The target is the SprT-like domain-containing protein from Mesorhizobium sp.

Target sequence: MAMAGKNDAEWNPPARFDHAYTGQLTVRYLPQKKVVAACAKLFAEYKVATRSSFTQRGCSAITGKTTYTVIVIDKTFGLATPKAVLRHEIGHCNGWSASHPD

Starting minibinder: MLTIEIEVEASPSQRERLRRARAEARALAREVASEYGVSAEDISVYLDEEEGSVEVTVAFSGPRQAEAASRFRELLAELVR

The two are predicted to dock like this:
């Protein structure tokens, strides 16, 4: 897809989670073809049982006491830009449920 | 502190640029850190010739760490392009 970011706002977390993460943050940018496998490996390693429909674009998991690791597509995929995916996943780092109930 | 890990792939015709990125990424991270007034630590650069990629890790720390990380990613991609 050559078009970027038209639906970015649809991916944003609710306002109460939509802020910088104050702990240590690791962000991995990967080609989309590697993201699903990398997310599966991350979830297996840190015993995260929840699977997100968003994992084609990115994922997040706690990997230390105050450290989150976020995996992000390195180029726009499915109308979600890397920036939008990162913002979405940081919402999870700030407490947004993976099921997105608000 | 924000640690960024970037994998940059190159086509077979651009593989020479991966070696340039391998050689220059550390200096680039330090230049960006200086520009944004942040520290850059834990810099590692790995050239995977079999995969045709360079993997770069940098930990930026400071008030503008997110801006520095974003800028670094843009500049690193330009080195390989």

All structures and binding effects here are predicted rather than measured, and they may be mistaken.

## Trial 1: E7M/R73L

We begin with E7M/R73L. On the binder's first strand, E7 touches target P31, forms a salt bridge with K34 and pairs its backbone with Y29. On the second helix, R73 lies against target Y29 and hydrogen-bonds to the D74 backbone.

Predicted affinity falls sharply, so the starting design remains our baseline. M7 keeps the backbone pairing and L73 still meets Y29, but the salt bridge and the bond to D74 disappear. Either polar loss could contribute.

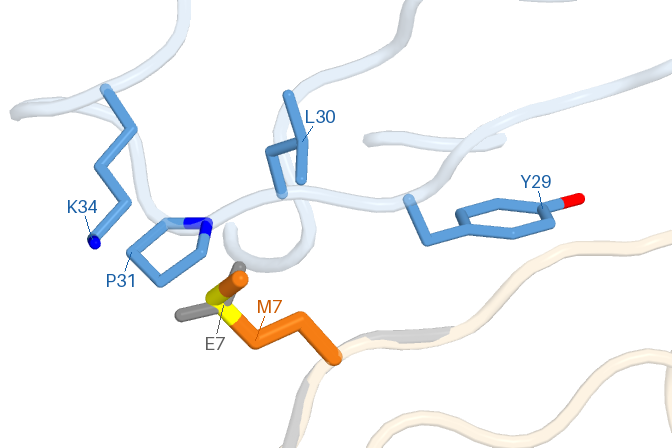
E7M beside target Y29, L30, P31 and K34, with the old side chain gray, the new one orange and target residues blue. Each close-up shows one of several predicted models, with close polar atoms joined by dashes; the text counts only contacts that most of the models share.

## Trial 2: E9I/E51D

E9I/E51D changes two acidic residues. Strand residue E9 touches target P31 and forms salt bridges with K33 and K34, while loop residue E51 only grazes K34.

The pair is predicted to weaken binding. D51 gains a salt bridge to K34, but I9 has no lasting contact. The new bridge probably cannot make up for removing an acid that reaches both lysines.

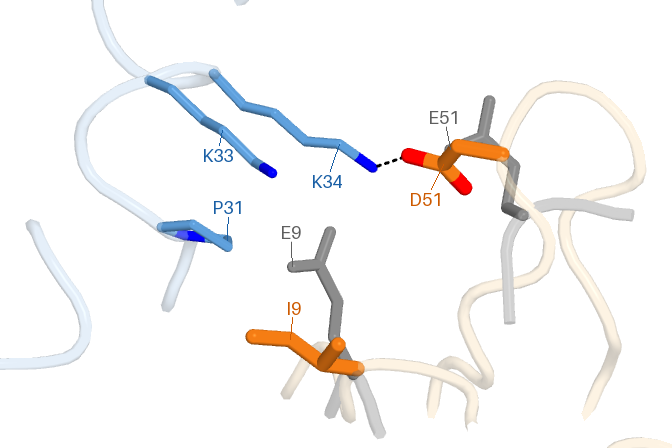
E9I/E51D with target P31, K33 and K34.

## Trial 3: T3S/E5D

T3S/E5D shortens two strand side chains. Both T3 and E5 pair their backbones with the target's strand and rest on its T26, and E5 also forms a salt bridge with target R28.

This is predicted to be strongly deleterious. The backbone bonds and salt bridge survive, although D5 no longer touches T26. Shorter reach may matter, but so small a change in contacts hardly explains the size of the drop.

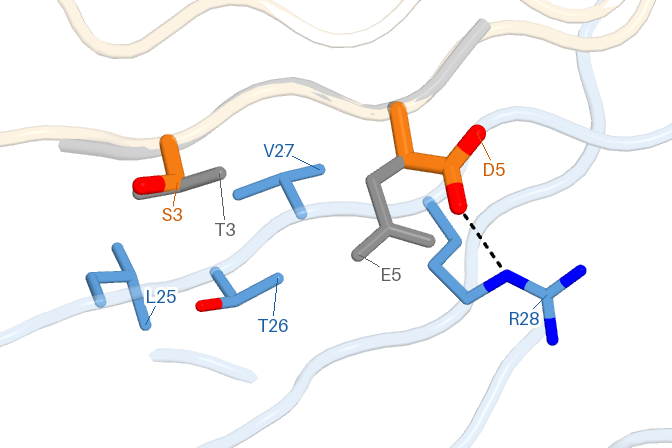
T3S/E5D with target L25, T26, V27 and R28.

## Trial 4: R73H/L76V

Now consider R73H/L76V, on the second helix. R73 contacts target Y29 and the D74 backbone, whereas L76 has no stable target partner.

Predicted affinity rises, and both mutations enter the baseline. H73 preserves the arginine's contacts and adds target P82, while binder E74 gains a salt bridge to target K83. A compact ring that can hydrogen-bond may suit this site, though we cannot exclude an indirect contribution from V76, which stays off the interface.

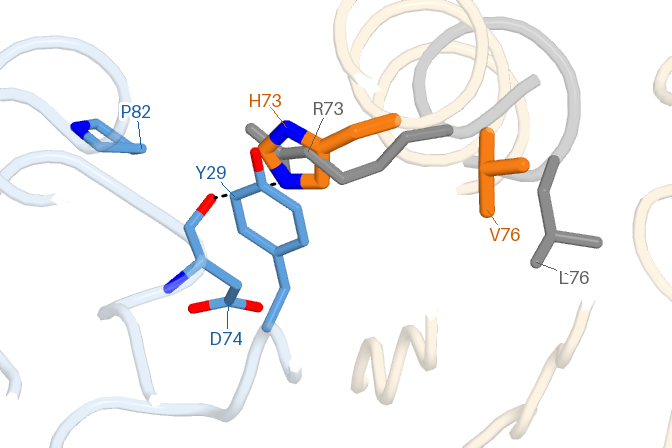
R73H/L76V with target Y29, D74 and P82.

## Trial 5: I4F/E7L/H73G

I4F/E7L/H73G alters three binder residues that contact target Y29. E7 also engages target P31 and K34, and H73 meets D74 and P82.

The combination is predicted to be severely damaging. The binder cannot be placed reliably, so its new contacts are unknown. Crowding from phenylalanine, the lost charge and a helix loosened by glycine are all possible causes.

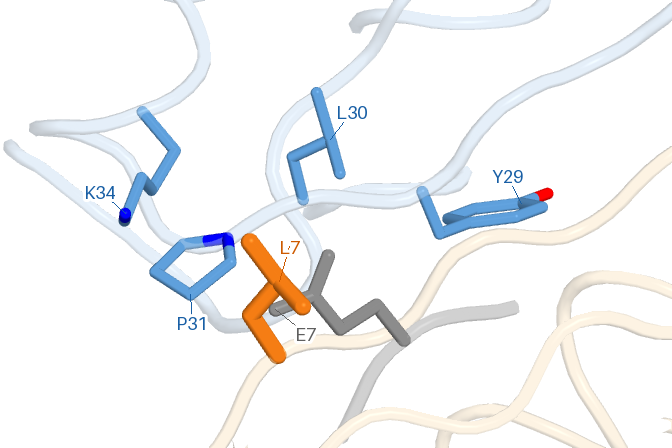
E7L with target Y29, L30, P31 and K34.

## Trial 6: E5N/H73A

With E5N/H73A, we replace the strand glutamate that pairs with target R28 and the helix histidine that sits against target Y29, D74 and P82.

Predicted affinity falls, and the binder docks differently. The N5 backbone now pairs with target L25 and V27 instead of V27 and Y29, while A73 makes a backbone hydrogen bond to Y29. One or both original side chains may help keep the strands in register.

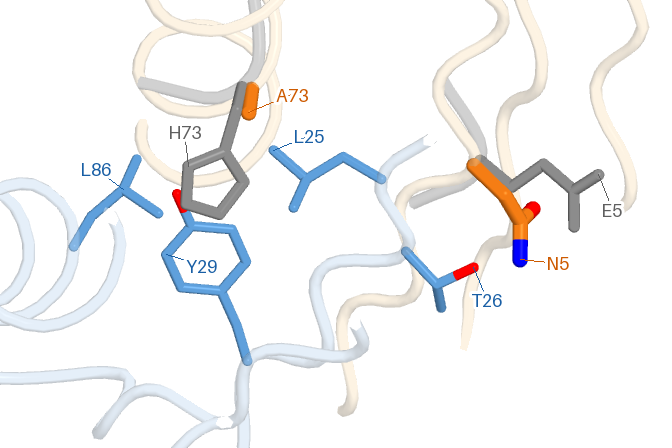
E5N/H73A with target L25, T26, Y29 and L86, the old binder overlaid on the new pose.

## Trial 7: T3Q/I6L

Next is T3Q/I6L, within the first strand. T3 makes backbone hydrogen bonds to target L25 and V27, and I6 leans on target Y29.

The change is predicted to be neutral, and the baseline stands. Q3 and L6 reproduce those contacts, plausibly because backbone pairing needs no particular side chain and leucine offers much the same hydrophobic surface as isoleucine.

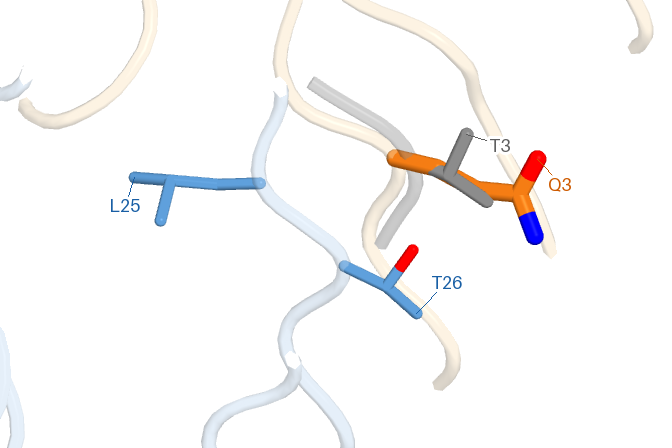
T3Q with target L25 and T26.

## Trial 8: L2V/T3I/V8M

L2V/T3I/V8M stays on that strand. L2 nestles against target L25 and V27, T3 pairs with their backbones, and V8 just brushes target D74.

These mutations are predicted to be tolerated, but are not carried forward. V2 scarcely reaches its partners, while I3 gains contact with target T26, M8 with target D74, and binder E74 with target K83. Small gains may offset the looser fit at position 2.

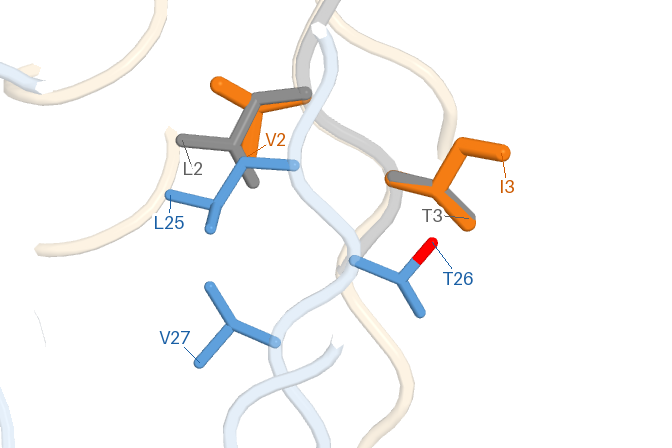
L2V/T3I with target L25, T26 and V27.

## Trial 9: L2I/V8H

L2I/V8H revisits the binder leucine lying on target L25 and V27 and the valine at the fringe of target D74.

Here predicted affinity falls steeply. The binder adopts another pose, in which neither I2 nor H8 holds a target contact. Altered branching at position 2 or a polar ring at position 8 could be responsible, and we cannot separate them.

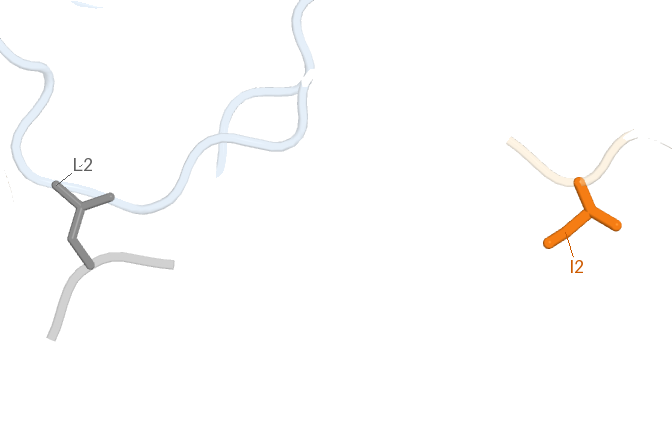
L2I with the old binder overlaid on the new pose and no target residue near enough to draw.

## Trial 10: I4V/A66V/S70E

I4V/A66V/S70E spans strand and helix. I4 touches target Y29. On the helix, A66 has no steady partner and S70 only skims target K83.

The set is predicted to be beneficial and becomes the baseline. V4 retains Y29, E70 settles against target L86, and V66 lightly touches L86 and I90. Binder E7 and E9 lose target P31, and binder E74 loses its bridge to K83. Broader contact between the helices, partly through glutamate's hydrocarbon stem, may outweigh those losses, though no single mutation can take the credit.

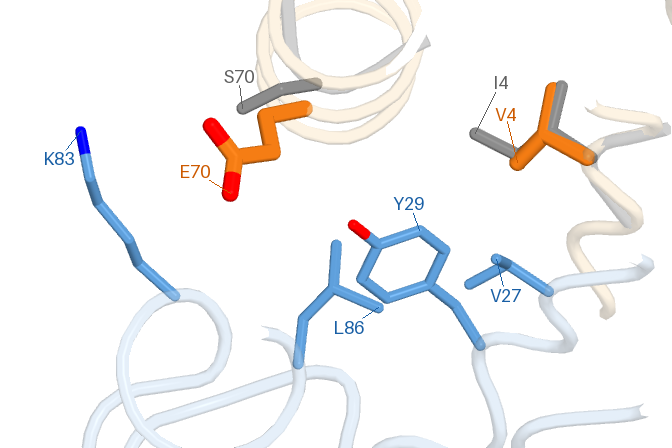
I4V/S70E with target V27, Y29, K83 and L86.

## Trial 11: L2N/E7I/E9D

L2N/E7I/E9D changes both ends of the binder's strand. L2 covers target L25 and V27, E7 forms a salt bridge with target K34, and E9 bridges K33 and K34.

This is predicted to weaken binding greatly. N2 makes only glancing contact, I7 trades K34 for target L30, and D9 keeps both bridges. One plausible cause is that polar asparagine poorly matches the hydrophobic patch under position 2.

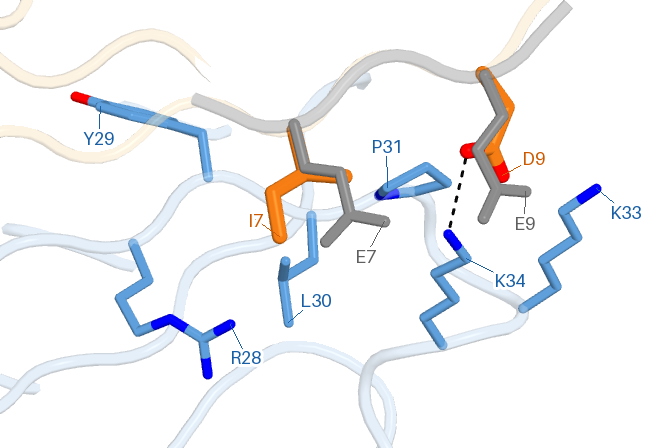
E7I/E9D with target Y29, L30, K33, K34 and their neighbours.

## Trial 12: E9P/V66I

In E9P/V66I, the outgoing residues are the glutamate bridging target K33 and K34 and the helix valine grazing target L86 and I90.

The pair is predicted to be deleterious. P9 rests on target P31 and I66 reaches target A20 and I90, but the salt bridges from position 9 are gone. Added hydrophobic contact apparently does not replace that charge pairing.

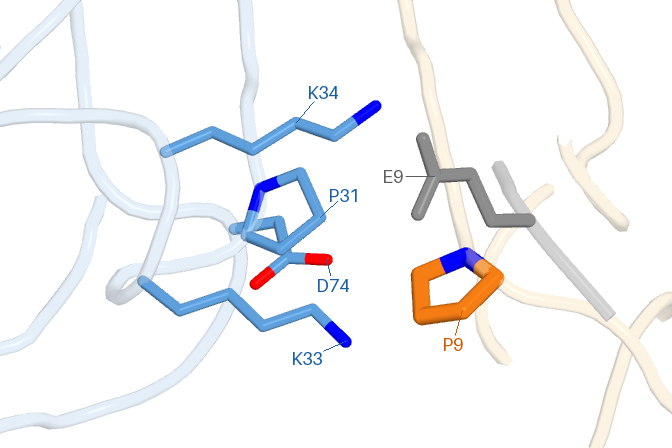
E9P with target P31, K33, K34 and D74.

## Trial 13: E7I/E9D

E7I/E9D repeats part of trial 11 with binder L2 left in place. Again, E7 starts out paired with target K34, and E9 with K33 and K34.

Predicted affinity is essentially unchanged, so we keep the baseline. I7 holds its backbone bond and touches target L30, D9 bridges both lysines, and binder V66 and H73 gain contact with target I90 and P82, respectively. The salt bridge from position 7 thus seems dispensable here. The comparison also points to L2N as the liability in trial 11, at least alongside these two mutations.

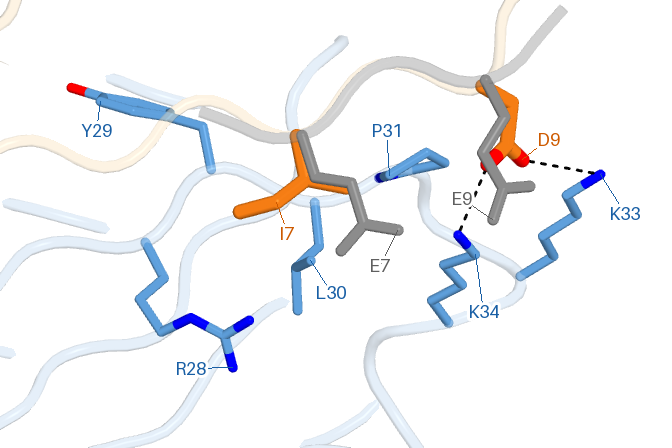
E7I/E9D beside target R28, Y29, L30, P31, K33 and K34.

## Trial 14: M1Y/H73W

M1Y/H73W introduces two large aromatics. M1, in the binder's opening loop, touches target Q24 and pairs with the L25 backbone. H73 lies against target Y29 and D74, hydrogen-bonding to the latter's backbone.

Together they are predicted to be damaging. Y1 preserves the methionine's contacts, while W73 covers Y29, D74 and P82 without the hydrogen bond. That bond may be worth more than extra ring surface, although Y1 could share the cost.

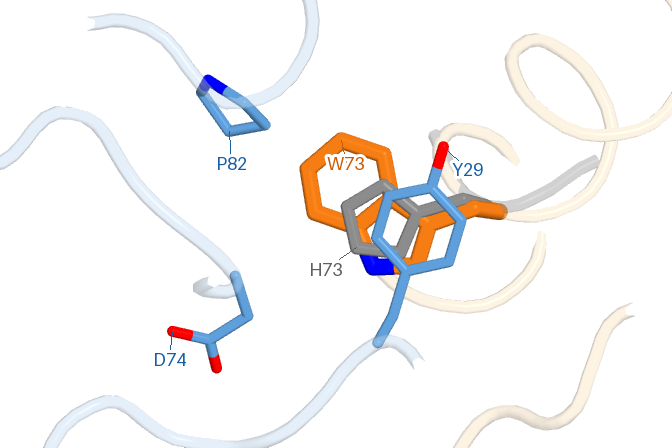
H73W with target Y29, D74 and P82.

## Trial 15: T3V/E5H/I6L

T3V/E5H/I6L takes us back to the strand. T3 pairs with the target's backbone, E5 touches target T26 and forms a salt bridge with R28, and I6 contacts Y29.

The effect is predicted to be neutral, leaving the baseline as it is. Backbone pairing persists and L6 keeps Y29. H5 lies against R28 without a salt bridge, and binder V66 gains contact with target I90. Histidine may be large enough to substitute surface contact for charge pairing.

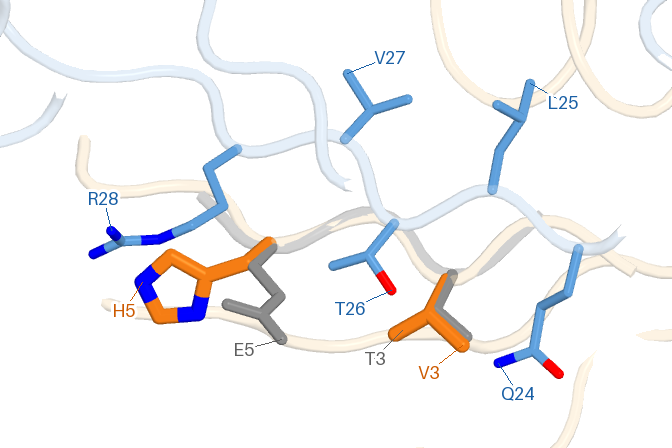
T3V/E5H with target Q24 through R28.

## Trial 16: E7Q/E9K/E70W

E7Q/E9K/E70W replaces three binder glutamates. E7 pairs with target K34, E9 with K33 and K34, and E70 rests on target L86.

Predicted affinity falls a long way. Q7 and K9 have no stable contacts, and binder V4 and E5 lose their side-chain contacts with target Y29 and R28. W70 instead meets the target's M1, Y29, D74 and P82. Repulsion between lysines, the bulk of tryptophan, or both may be unseating the strand.

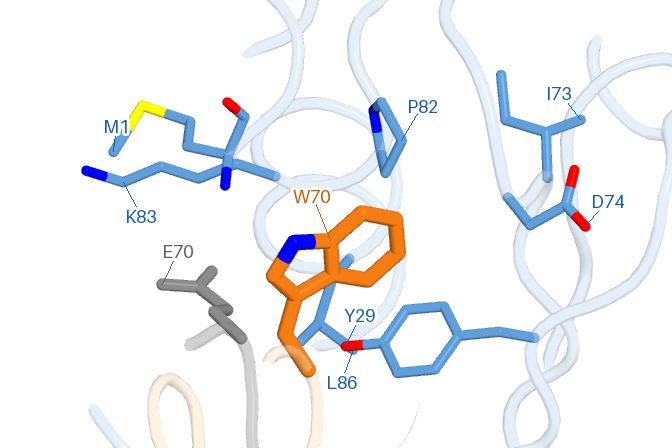
E70W with target M1, Y29, D74, P82, L86 and nearby residues.

## Trial 17: M1H/I6K/E9Y

M1H/I6K/E9Y changes the binder residues that contact target Q24 and L25, target Y29, and target K33 and K34, respectively.

The trio is predicted to weaken binding. H1 keeps its contacts, and K6 retains Y29 while adding a salt bridge to target D74. Y9 touches P31 and K34 without charge pairing, and binder E7 loses both K34 and its backbone bond to Y29. This end of the strand seems to loosen, perhaps for want of an acid at position 9.

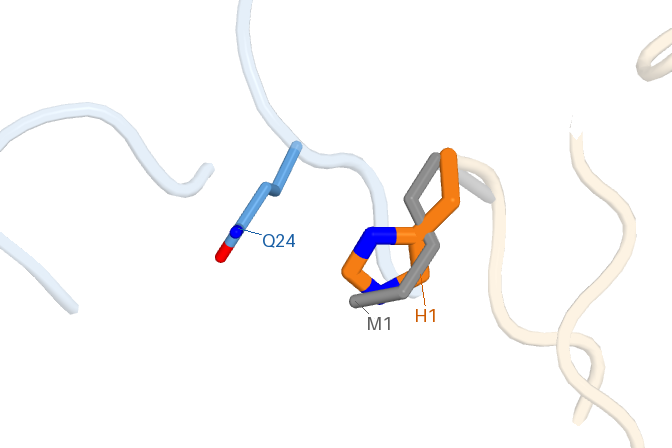
M1H with target Q24.

## Trial 18: M1I/L2D

M1I/L2D sits at the binder's amino terminus, where M1 touches target Q24 and pairs with L25, and L2 covers target L25 and V27.

It is predicted to be highly deleterious. I1 only brushes L25 and V27, and D2 takes over the backbone bond to L25 without replacing the leucine's hydrophobic contact. As with asparagine, a polar side chain probably suits this patch poorly, though M1I may contribute.

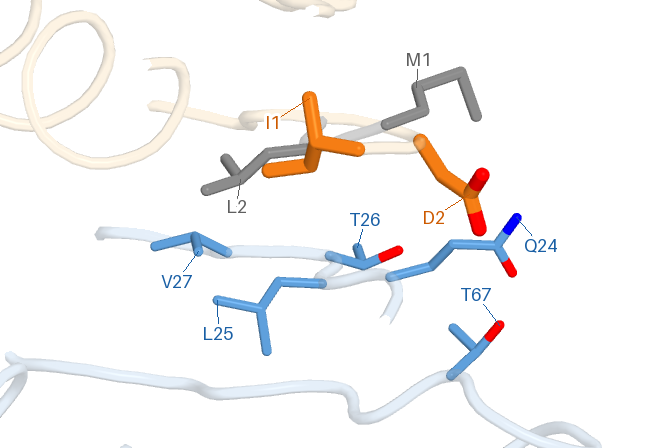
M1I/L2D with target Q24 through V27 and T67, the old binder overlaid on the new pose.

## What the target wants from a binder

The best design overall carries I4V/A66V/S70E/R73H/L76V, from trials 4 and 10. Its predicted affinity exceeds that of the starting design, and its interface is modelled with confidence.

Final sequence: MLTVEIEVEASPSQRERLRRARAEARALAREVASEYGVSAEDISVYLDEEEGSVEVTVAFSGPRQVEAAERFHELVAELVR

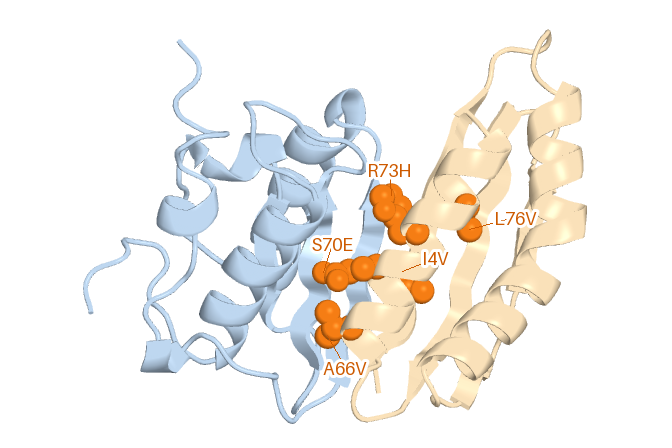
The whole final complex, with the target pale blue, the binder pale orange and side chains that differ from the start as orange spheres.

The predictions favor a binder strand that pairs, through the backbone at positions 1, 3, 5 and 7, with target L25, V27 and Y29. They favor leucine at binder position 2 over target L25 and V27, modest aliphatic residues at 4 and 6 against target Y29, and an acid at 9 facing target K33 and K34. Position 3 accepts several side chains. Position 5 suits glutamate or histidine against target R28, and position 7 can give up its charge, at least as isoleucine alongside D9.

On the binder's second helix, they favor histidine at 73, which both touches target Y29 and hydrogen-bonds to the D74 backbone, together with valine at 66 and glutamate at 70 near target L86 and I90.

They argue against asparagine or aspartate at binder positions 2 and 5, against removing the acid at 9, and against giving up the hydrogen bond from 73 to target D74. Because every trial combines mutations, these preferences for individual positions remain inferences.